Walking an antibody across the surface of a sulfur carrier protein

Target, molybdopterin synthase sulfur carrier subunit from Planctomycetota: MKTAVKLFALARQLAGQDEIQVDLPPGATVAQLRSAVSEQYPALAELASRSLFAVDANYATDQTPVPPSAVLACIPPVSGG
Starting antibody, VH followed by VL: VH: QVQLQQPGAELVKPGASVKLSCKASGYTFTEYFMNWVKQRPGQGLEWIGNIETYLGITNYNERFKSKATLTVDTSSSTAYMQLSSLTSDDSAVYYCARVDDLLLAMAYWGQGTLVTVSA VL: EIVMTQAAPSVPVTPGESVSISCRSSKSLSLLEGYNLLYWFLQRPGQSPQLLIYRASKRASGVPDRFSGSGSGTAFTLRISRVEAEDVGVYYCLQDSLGRLTFGAGTKLELK

This is the structural model for those sequences.
């Protein structure tokens, strides 16, 4: 299932786009989202390991579940926060 | 061209709250974080925190978590910082600053708001 | 928390001299190979801070080439060749790592 992830700062520059589509299994966690971003977008692989993810406007941990239709963001450390 | 407009000064009483504004123009407000920085007279720069303006995601310096609250109004392209329970230690210039997308660095600064906490 | 140390609070200089300003971090600021999350700012008297250097070594637009940055990891240097009167002010390093920003305490460049 395709899930949209909004990109910021260096992630946006490396991907060349403001948003990516990532295949995630149902019931995935942010840890699996991080892995999927790294695998499906190799240009982001190293940065994804050092970025924070947000789920519905809240910073998440790797254990946070990704609900269906969640608003997802990848926030690298270089975005000024 | 990018501009960040801040009021020049605020005079407030101890124990009160103040809400500082930073009105942005010349760019798409919701595409960038807004940072806030404190500078007491004759002293250095301290990062307070920032806010991601589209989703409202906030990130605070631990020393300011109980003092500052960052919000945005996307309809007016304005970022806000509320400072609570003001003391003389809060008397300072407060800047807003934005990252340049190409440089990924804080290239755009407001002129700062001088907050004076006085009885 | 990453601690940023600028050991010299001030540096006196005669116009035309070259000077170096040091900044150290408690943890590596390397994000990717060749990409250090270290920035330099100048604040002239009565003005907002001005970005001088990003990525430890790149000059911002409009910054004269007499300013150069170097270093990587935990140790960084801003060099100012042929100092001019307009270079007077306070120089701050800034790190932007782990979603948290930290300024150094500043180094004041003063004419002697």
């Amino acid at each position: 299932m395709k899930t949209a992830v909004k990109l910021f700062a260096l992630a946006r520059q490396l991907a060349g786009q403001d948003e990516i589509q990532v295949d995630l299994p149902p019931g995935a966690t942010v840890a699996q989202l991080r892995s999927a971003v790294s695998e499906q977008y190799p240009a982001l692989a190293e940065l994804a390991s050092r970025s924070l993810f947000a789920v519905d406007a809240n910073y998440a941990t790797d254990q946070t579940p990704v609900p269906p239709s969640a608003v997802l963001a990848c926030i690298p450390p270089v975005s000024g926060g | 061209q990018v501009q960040l407009q801040q009021p020049g000064a605020e005079l407030v009483k101890p124990g009160a709250s103040v809400k500082l504004s930073c009105k942005a123009s010349g760019y798409t407000f919701t595409e960038y974080f807004m940072n806030w920085v404190k500078q007491r007279p004759g002293q250095g720069l301290e990062w307070i925190g920032n806010i991601e303006t589209y989703l409202g995601i906030t990130n605070y310096n631990e020393r300011f978590k109980s003092k500052a609250t960052l919000t945005v109004d996307t309809s007016s392209s304005t970022a806000y910082m509320q400072l609570s329970s003001l003391t003389s230690d809060d008397s300072a210039v407060y800047y807003c600053a934005r990252v340049d997308d190409l440089l990924l660095a804080m290239a755009y600064w407001g002129q700062g708001t001088l907050v004076t906490v006085s009885a | 928390e990453i601690v940023m140390t600028q050991a010299a609070p001030s540096v006196p200089v005669t116009p035309g001299e070259s000077v170096s300003i040091s900044c150290r971090s408690s943890k590596s600021l390397s994000l990717l190979e060749g990409y250090n999350l270290l920035y330099w700012f100048l604040q002239r008297p009565g003005q907002s801070p001005q970005l001088l250097i990003y990525r430890a070594s790149k000059r911002a637009s409009g910054v004269p080439d007499r300013f150069s940055g170097s270093g990587s990891g935990t140790a960084f240097t801003l060099r100012i060749s042929r100092v001019e009167a307009e270079d007077v002010g306070v120089y701050y390093c800034l790190q932007d790592s782990l979603g948290r920003l930290t300024f150094g305490a500043g180094t004041k460049l003063e004419l002697k």

The target is a small protein whose relatives carry sulfur on their C-terminal glycine during molybdenum cofactor synthesis. The binder is an antibody Fv. Its residues carry the prefix H: for the heavy chain or L: for the light chain, and are numbered sequentially along each chain; residues without a prefix belong to the target. The structures here were predicted, and the verdicts on binding were computed from them, so nothing below was measured.

The site combined several kinds of surface. The C-terminal tail, P76 to G81, offered backbone, small side chains and two prolines. Beside it lay a greasy patch that included F8, A9, L10, A54, A57 and I75, while K6, R12 and R50 supplied positive charge. In the starting model, H:D101 formed a salt bridge with R12, H:L104 sat against A9, L10, Q13 and V78, and the second heavy-chain loop (CDR-H2) ran along F8, K6, A57 and Y59. The light chain covered the tail and the helix around L47 and R50.

The first candidate carried L:D96E, in the third light-chain loop (CDR-L3). If I had to sum up its predicted effect on binding in a word, it would be worse. L:D96 had rested against V78 and G80, and its side chain had hydrogen-bonded to the backbone of G80. With L:E96 the model no longer gave a trustworthy placement for this residue. Glutamate keeps the charge but is longer, so the likely problem was size rather than chemistry. The starting design remained the running best.

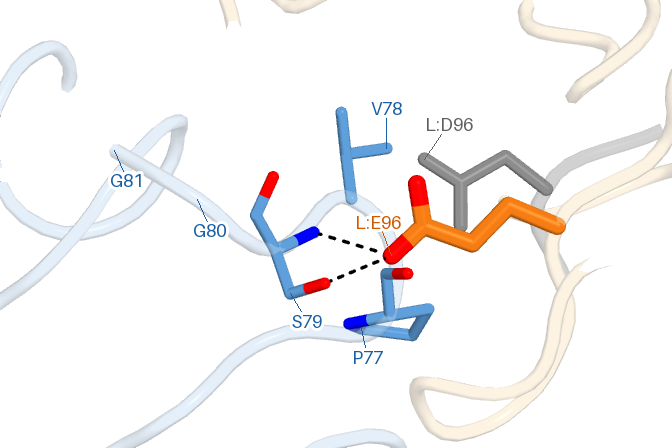
In this close-up of L:D96E, the old side chain is gray, the new one orange, and the target's P77, V78, S79, G80 and G81 are blue. Throughout, dashed lines are the polar contacts of just the one model drawn; only those that persist from model to model count as bonds in the text.

The second candidate carried H:N50A, in CDR-H2. Incorporating it was predicted to reduce affinity. The side chain of H:N50 had hydrogen-bonded to the backbone of G80, and the modelled position of H:A50 was too uncertain to interpret. Alanine has no polar group to offer, so the loss of that hydrogen bond probably mattered. The running best was unchanged.

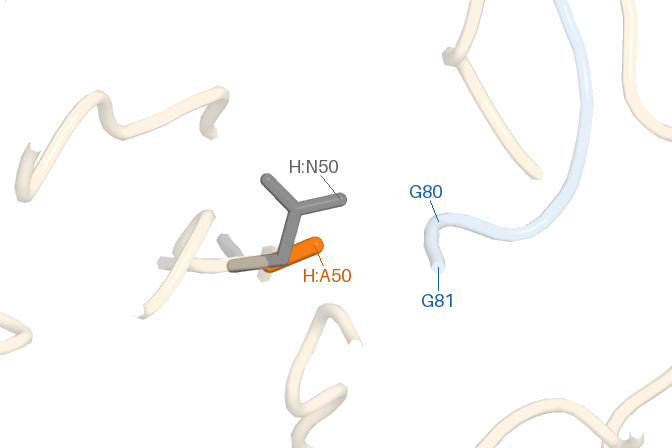
A close-up of H:N50A beside the target's G80 and G81.

The third candidate carried H:L104T, in the third heavy-chain loop (CDR-H3). Entry note: this variant was predicted to bind the target less tightly than the running best. H:L104 had covered A9, L10, Q13 and V78, whereas H:T104 could not be placed reliably. Threonine is smaller and more polar, which plausibly suits this largely greasy pocket less well. The substitution was dropped.

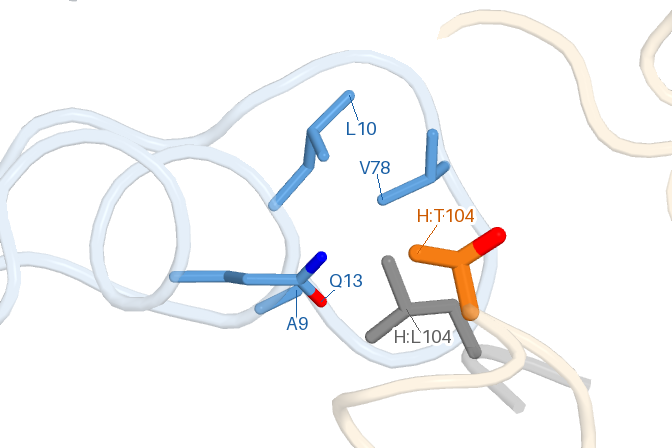
A close-up of H:L104T with the target's A9, L10, Q13 and V78.

The fourth candidate paired H:L104Q with L:L101N, the latter in CDR-L3. Summed up in a word, its predicted binding was worse. The starting H:L104 had the contacts just described, and L:L101 had leaned on G80; neither replacement had a dependable modelled position. Both substitutions exchanged a greasy side chain for a polar one, which may have cost favorable burial. Because they came together, their shares of the loss cannot be separated. Neither was kept.

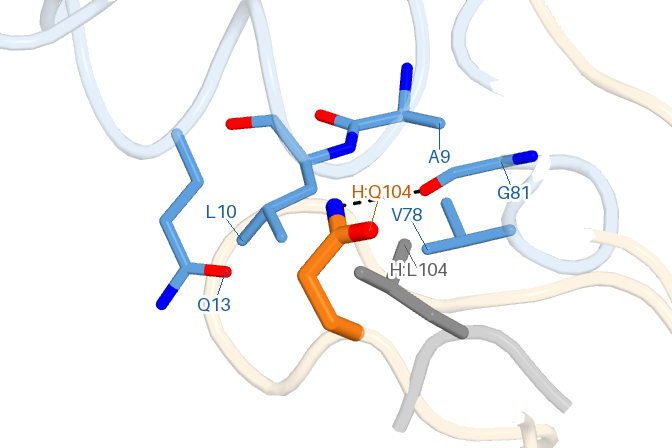
A close-up of H:L104Q with the target's A9, L10, Q13, V78 and G81.

The fifth candidate combined H:N35R, in the first heavy-chain loop (CDR-H1), with H:V99E in CDR-H3. Incorporating the pair was predicted to reduce affinity. Both original residues had made only glancing contact with the tail, H:N35 at G80 and H:V99 at S79 and G80. The model was not sure where either new side chain would go. Two bulkier, charged groups were probably hard to fit beside small tail residues, though the pair does not show which one did the harm. The starting design stayed in place.

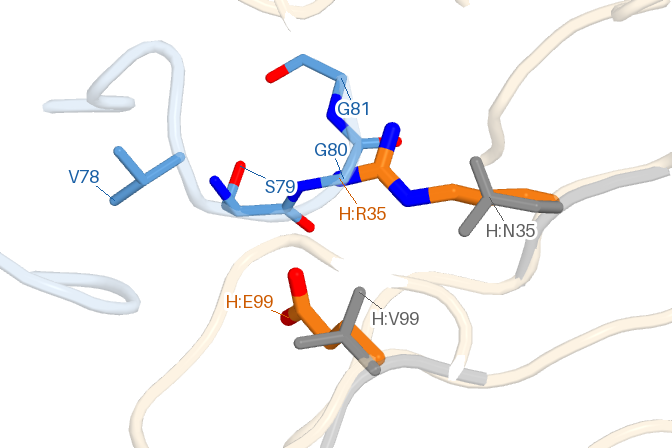
H:V99E and H:N35R, with the variant laid onto the earlier design's pose, near the target's V78, S79, G80 and G81.

The sixth candidate carried L:G99F, in CDR-L3. Entry note: this variant was predicted to bind the target more tightly than the running best. L:G99 had only brushed P77 and G81. L:F99 lay against S51, L52, P76 and P77, and its backbone paired with that of P77 through a hydrogen bond. Glycine has no side chain, so the new aromatic surface against the prolines and L52 is a reasonable explanation. The exchange was not free: H:I57 lost its contact with A54, and L:S30 lost a backbone hydrogen bond to R50. L:G99F was carried forward.

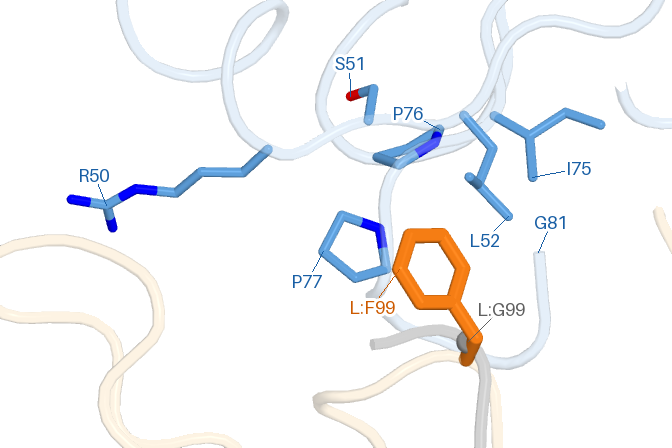
A close-up of L:G99F with the target's R50, S51, L52, I75, P76, P77 and G81.

The seventh candidate added H:Y54D, in CDR-H2, and L:D96E to the new running best. In a word, the predicted result was worse, and by a large margin. H:Y54 had lain against K6. L:D96 had touched V78 and S79, with its side chain hydrogen-bonded to the backbone of S79 and G80. Neither replacement settled into a clear modelled position. L:D96E had already been unfavorable alone in the starting design, so the extra length there may have contributed again; the effect of H:Y54D cannot be isolated. Both were set aside.

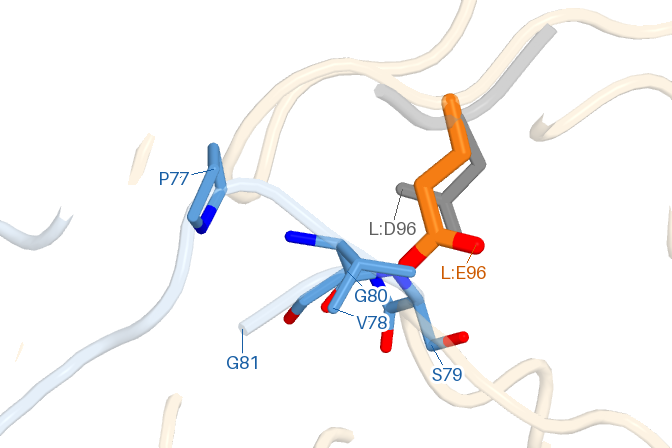
L:D96E, with the variant laid onto the earlier design's pose, near the target's P77, V78, S79, G80 and G81.

The eighth candidate carried H:L55V, in CDR-H2. Incorporating it was predicted to reduce affinity greatly. H:L55 had filled space against A57 and V71, while the placement of H:V55 was unclear. Valine is also greasy but shorter, so it probably reached this surface less well. The running best kept its leucine.

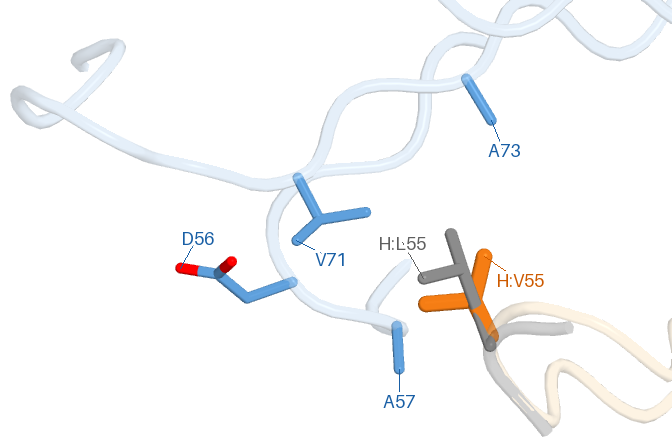
A close-up of H:L55V with the target's D56, A57, V71 and A73.

The ninth candidate carried H:L102G, in CDR-H3. Entry note: this variant was predicted to bind the target less tightly than the running best. H:L102 had only skimmed Q13, and no reliable contact could be read for H:G102. So slight a contact does not readily explain the loss; glycine's greater flexibility may have unsettled the loop. The leucine remained.

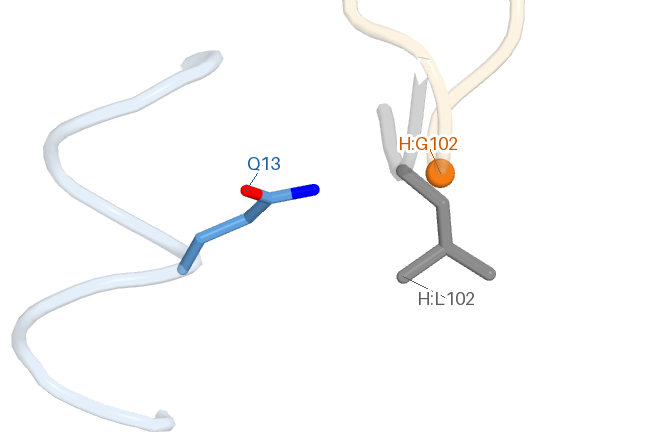
A close-up of H:L102G beside the target's Q13.

The tenth candidate carried H:I57L, in CDR-H2. If I had to sum up its predicted binding in a word, it would be better. H:I57 had touched A57 and Y59; H:L57 kept both and added N58. Elsewhere, L:L101 gained contact with S79, while H:N59 lost its contact with Y59. The two side chains are equally greasy and differ in shape, so leucine's shape may simply have suited this patch better. H:I57L joined L:G99F in the running best.

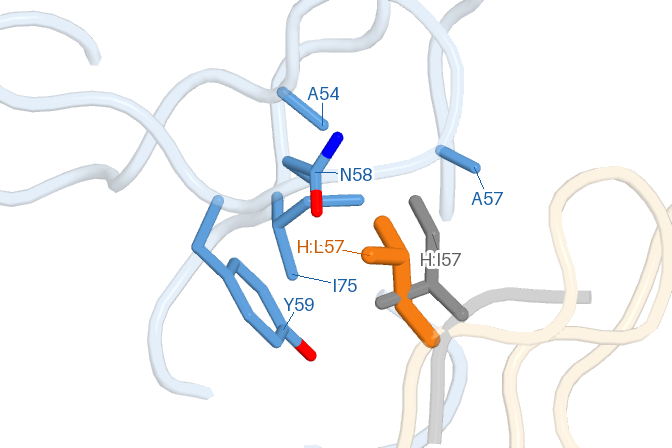
A close-up of H:I57L with the target's A54, A57, N58, Y59 and I75.

The eleventh candidate combined H:T30W, in CDR-H1, with L:Y39M, in the first light-chain loop (CDR-L1). Incorporating the pair was predicted to reduce affinity. The much larger H:W30 still only grazed K6, as H:T30 had. L:Y39 had lightly touched V78, and L:M39 held no lasting contact with the target. L:Y35 also lost a hydrogen bond to Q13, although H:V99 gained contact with G81. The added bulk at H:30 apparently bought little, but the pair leaves the source of the loss open. Neither substitution was kept.

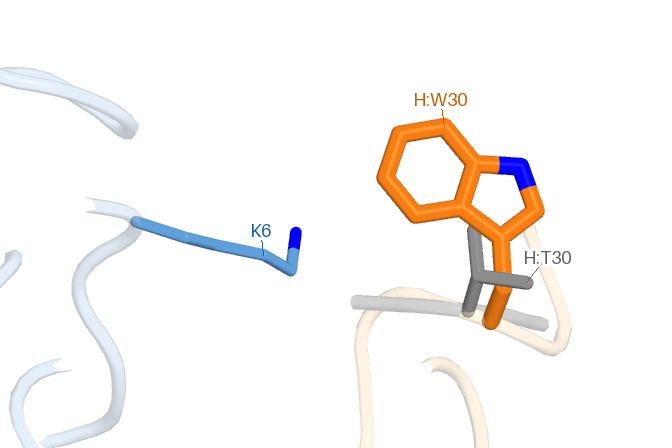
A close-up of H:T30W beside the target's K6.

The twelfth candidate carried H:A107D, near the end of CDR-H3. Entry note: this variant was predicted to bind the target more tightly than the running best. Neither H:A107 nor H:D107 made a lasting contact with the target. Other residues shifted: the side chain of H:N50 gained a hydrogen bond to S79, H:Y54 moved onto F8, and H:F33 gave up F8, I75 and G80 for S79. These changes do not explain why an aspartate here should help, so the benefit is best treated as an unexplained prediction. H:A107D was carried forward with H:I57L and L:G99F.

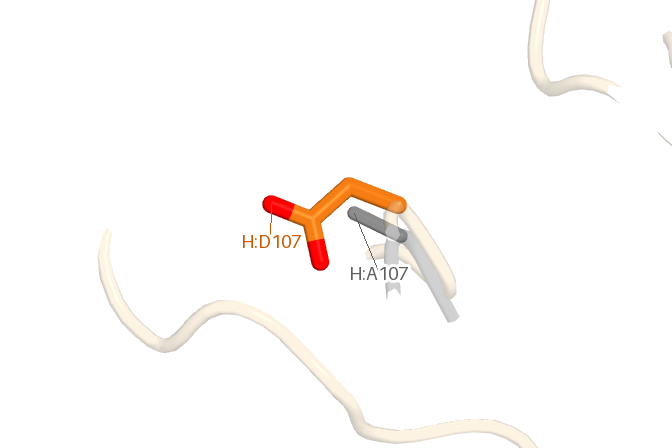
A close-up of H:A107D, with no target residue near enough to be drawn.

The thirteenth candidate joined L:S30L, in CDR-L1, to L:F99M in CDR-L3. In a word, its predicted binding was worse. L:L30 still only grazed R50, as L:S30 had. L:F99 had covered S51, L52, P76 and P77 and shared a backbone pairing with P77; L:M99 touched L52, P77, V78 and S79 without that pairing. Losing the aromatic ring may have weakened the fit against the prolines, but L:S30L prevents a clean assignment. The running best kept both original residues.

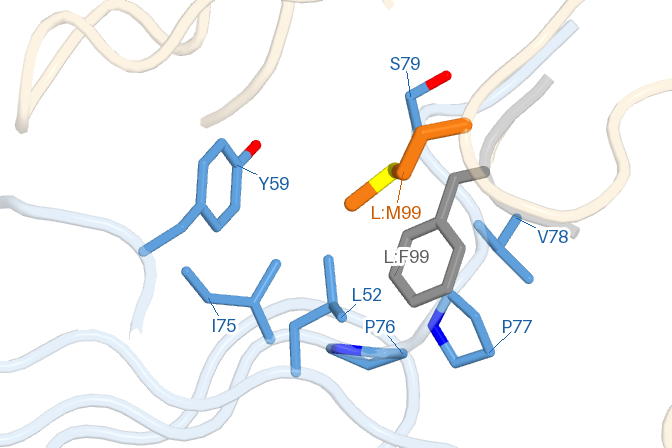
A close-up of L:F99M with the target's L52, Y59, I75, P76, P77, V78 and S79.

The fourteenth candidate carried L:L98S, in CDR-L3. Incorporating it was predicted to reduce affinity. The backbone of L:L98 had hydrogen-bonded with the backbone of P77; L:S98 merely brushed that residue, and neighboring L:F99 lost its own backbone pairing there. H:Y32 gained contacts with F8 and A9 and a hydrogen bond to the backbone of V78, yet the overall prediction still fell. A small, polar serine probably supported this stretch of loop less well than leucine. The leucine was retained.

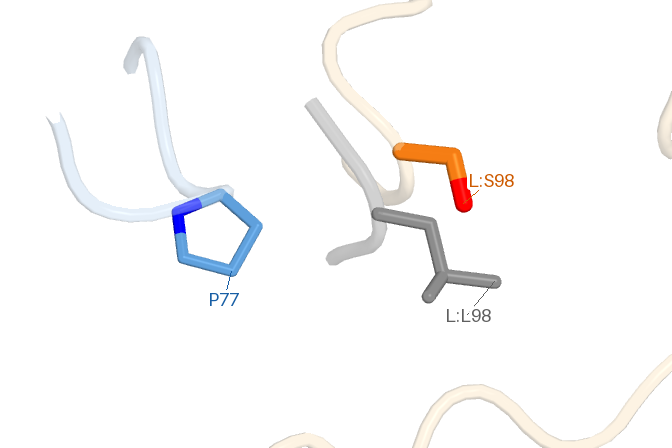
A close-up of L:L98S beside the target's P77.

The fifteenth candidate carried L:F99Y. Entry note: this variant was predicted to bind the target about as tightly as the running best. L:Y99 still lay against L52, P76 and P77, touched I75 in place of S51, and gained side-chain hydrogen bonds to the backbone of L52 and I75. It lost the backbone pairing with P77 that L:F99 had made. Both side chains are aromatic, and the gains and losses may roughly have cancelled. Phenylalanine stayed in the running best.

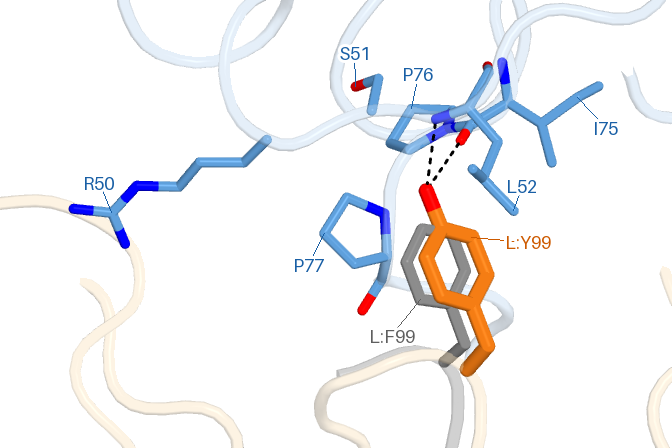
A close-up of L:F99Y with the target's R50, S51, L52, I75, P76 and P77.

The sixteenth candidate carried H:L102I, in CDR-H3. Summed up in a word, the prediction was worse. The backbone of residue 102 hydrogen-bonded to Q13 before and after, so the local contact does not explain the result. Farther away, H:L57 lost A54, H:L104 lost Q13, and H:T58 lost a backbone hydrogen bond to Y59. The different branching of isoleucine may have disturbed the loop indirectly. The running best did not change.

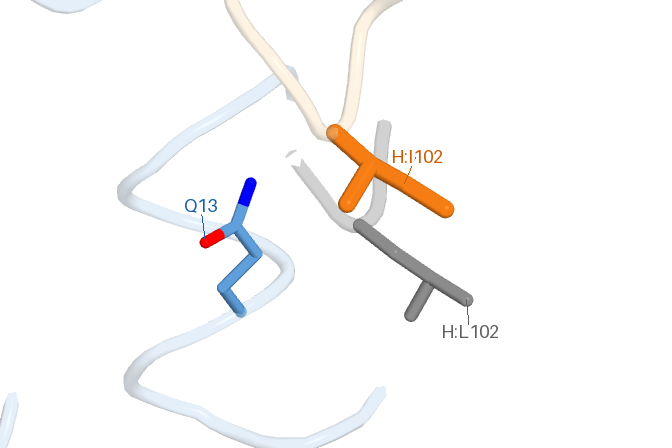
A close-up of H:L102I beside the target's Q13.

The seventeenth candidate combined H:F33Y, in CDR-H1, with H:Y54E, in CDR-H2. Incorporating the pair was predicted to boost affinity. H:Y33 remained against S79, as H:F33 had been. H:Y54 had rested on F8, whereas H:E54 lay against K6 and formed a salt bridge with it. Opposite charges make that new contact a sensible contributor, but the pair alone does not divide the credit. Both substitutions were carried forward with H:I57L, H:A107D and L:G99F.

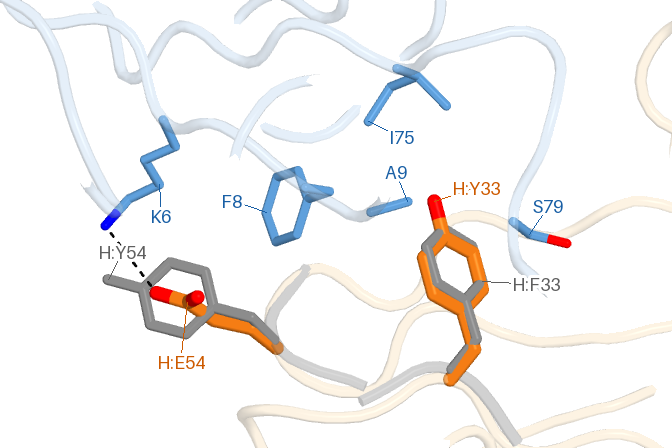
A close-up of H:F33Y and H:Y54E with the target's K6, F8, A9, I75 and S79.

The eighteenth candidate carried H:Y33F, restoring phenylalanine while leaving H:E54 in place. Entry note: this variant was predicted to bind the target less tightly than the running best. Both side chains rested on S79, so the direct contact does not separate them. With H:F33, H:T58 lost its backbone hydrogen bond to Y59, H:D101 lost its packing against R12, and H:L104 lost Q13. Tyrosine's added polar group may suit the surroundings better. The comparison favored H:Y33 in the presence of H:E54, and the tyrosine stayed.

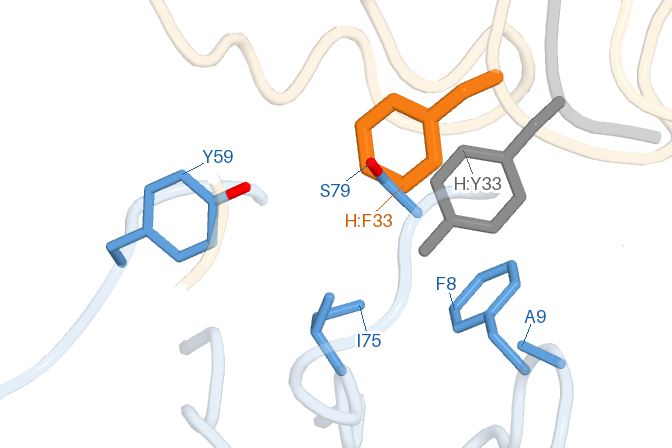
A close-up of H:Y33F with the target's F8, A9, Y59, I75 and S79.

The overall best was therefore the seventeenth candidate, predicted to bind far better than the starting design. It carried H:F33Y, H:Y54E, H:I57L, H:A107D and L:G99F.

Best design, VH followed by VL: VH: QVQLQQPGAELVKPGASVKLSCKASGYTFTEYYMNWVKQRPGQGLEWIGNIETELGLTNYNERFKSKATLTVDTSSSTAYMQLSSLTSDDSAVYYCARVDDLLLAMDYWGQGTLVTVSA VL: EIVMTQAAPSVPVTPGESVSISCRSSKSLSLLEGYNLLYWFLQRPGQSPQLLIYRASKRASGVPDRFSGSGSGTAFTLRISRVEAEDVGVYYCLQDSLFRLTFGAGTKLELK

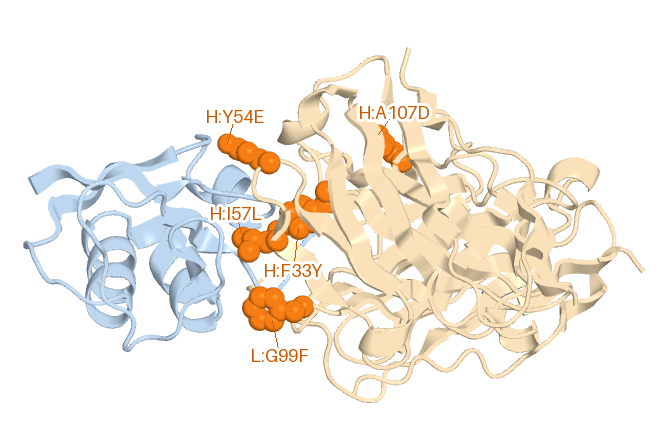
The whole final complex, with the target pale blue, the binder pale orange, and the side chains that differ from the start shown as orange spheres.

What does this target want from a binder? Along the C-terminal tail, the predictions favored a compact acid at L:96, where aspartate reached the backbone of S79 and G80 and the longer glutamate was unfavorable. They favored asparagine over alanine at H:50, where its side chain could hydrogen-bond to the tail. At L:99 they favored an aromatic residue against L52, P76 and P77: phenylalanine and tyrosine were nearly equal, while methionine fared worse alongside a second substitution. Leucine was preferred to serine at the neighboring L:98.

On the greasy patches, the predictions favored leucine at H:55, H:57 and H:104. Valine at H:55 was especially costly, and isoleucine at H:57 was less favorable than leucine. Threonine at H:104 was unfavorable alone, as was glutamine when paired with another substitution. Leucine also held its place at H:102 against both glycine and isoleucine, though the contacts there explain little.

For charge, the final model placed H:E54 against K6 and H:D101 against R12. The first is chemically sensible, but its separate benefit was not isolated, and H:101 was never varied. Aspartate at H:54 appeared only alongside the unfavorable L:D96E, so it remains unresolved. Tyrosine was favored over phenylalanine at H:33 once H:E54 was present. The gain from aspartate at H:107 had no visible cause at the interface, so it makes a poor general rule.

The predictions therefore favor avoiding a longer acid at L:96, shortened or polar replacements at the greasy leucines, and the joint placement of large charged groups at H:35 and H:99 beside the tail. They also give no support for combining tryptophan at H:30 with methionine at L:39, although which of the two is at fault remains unknown.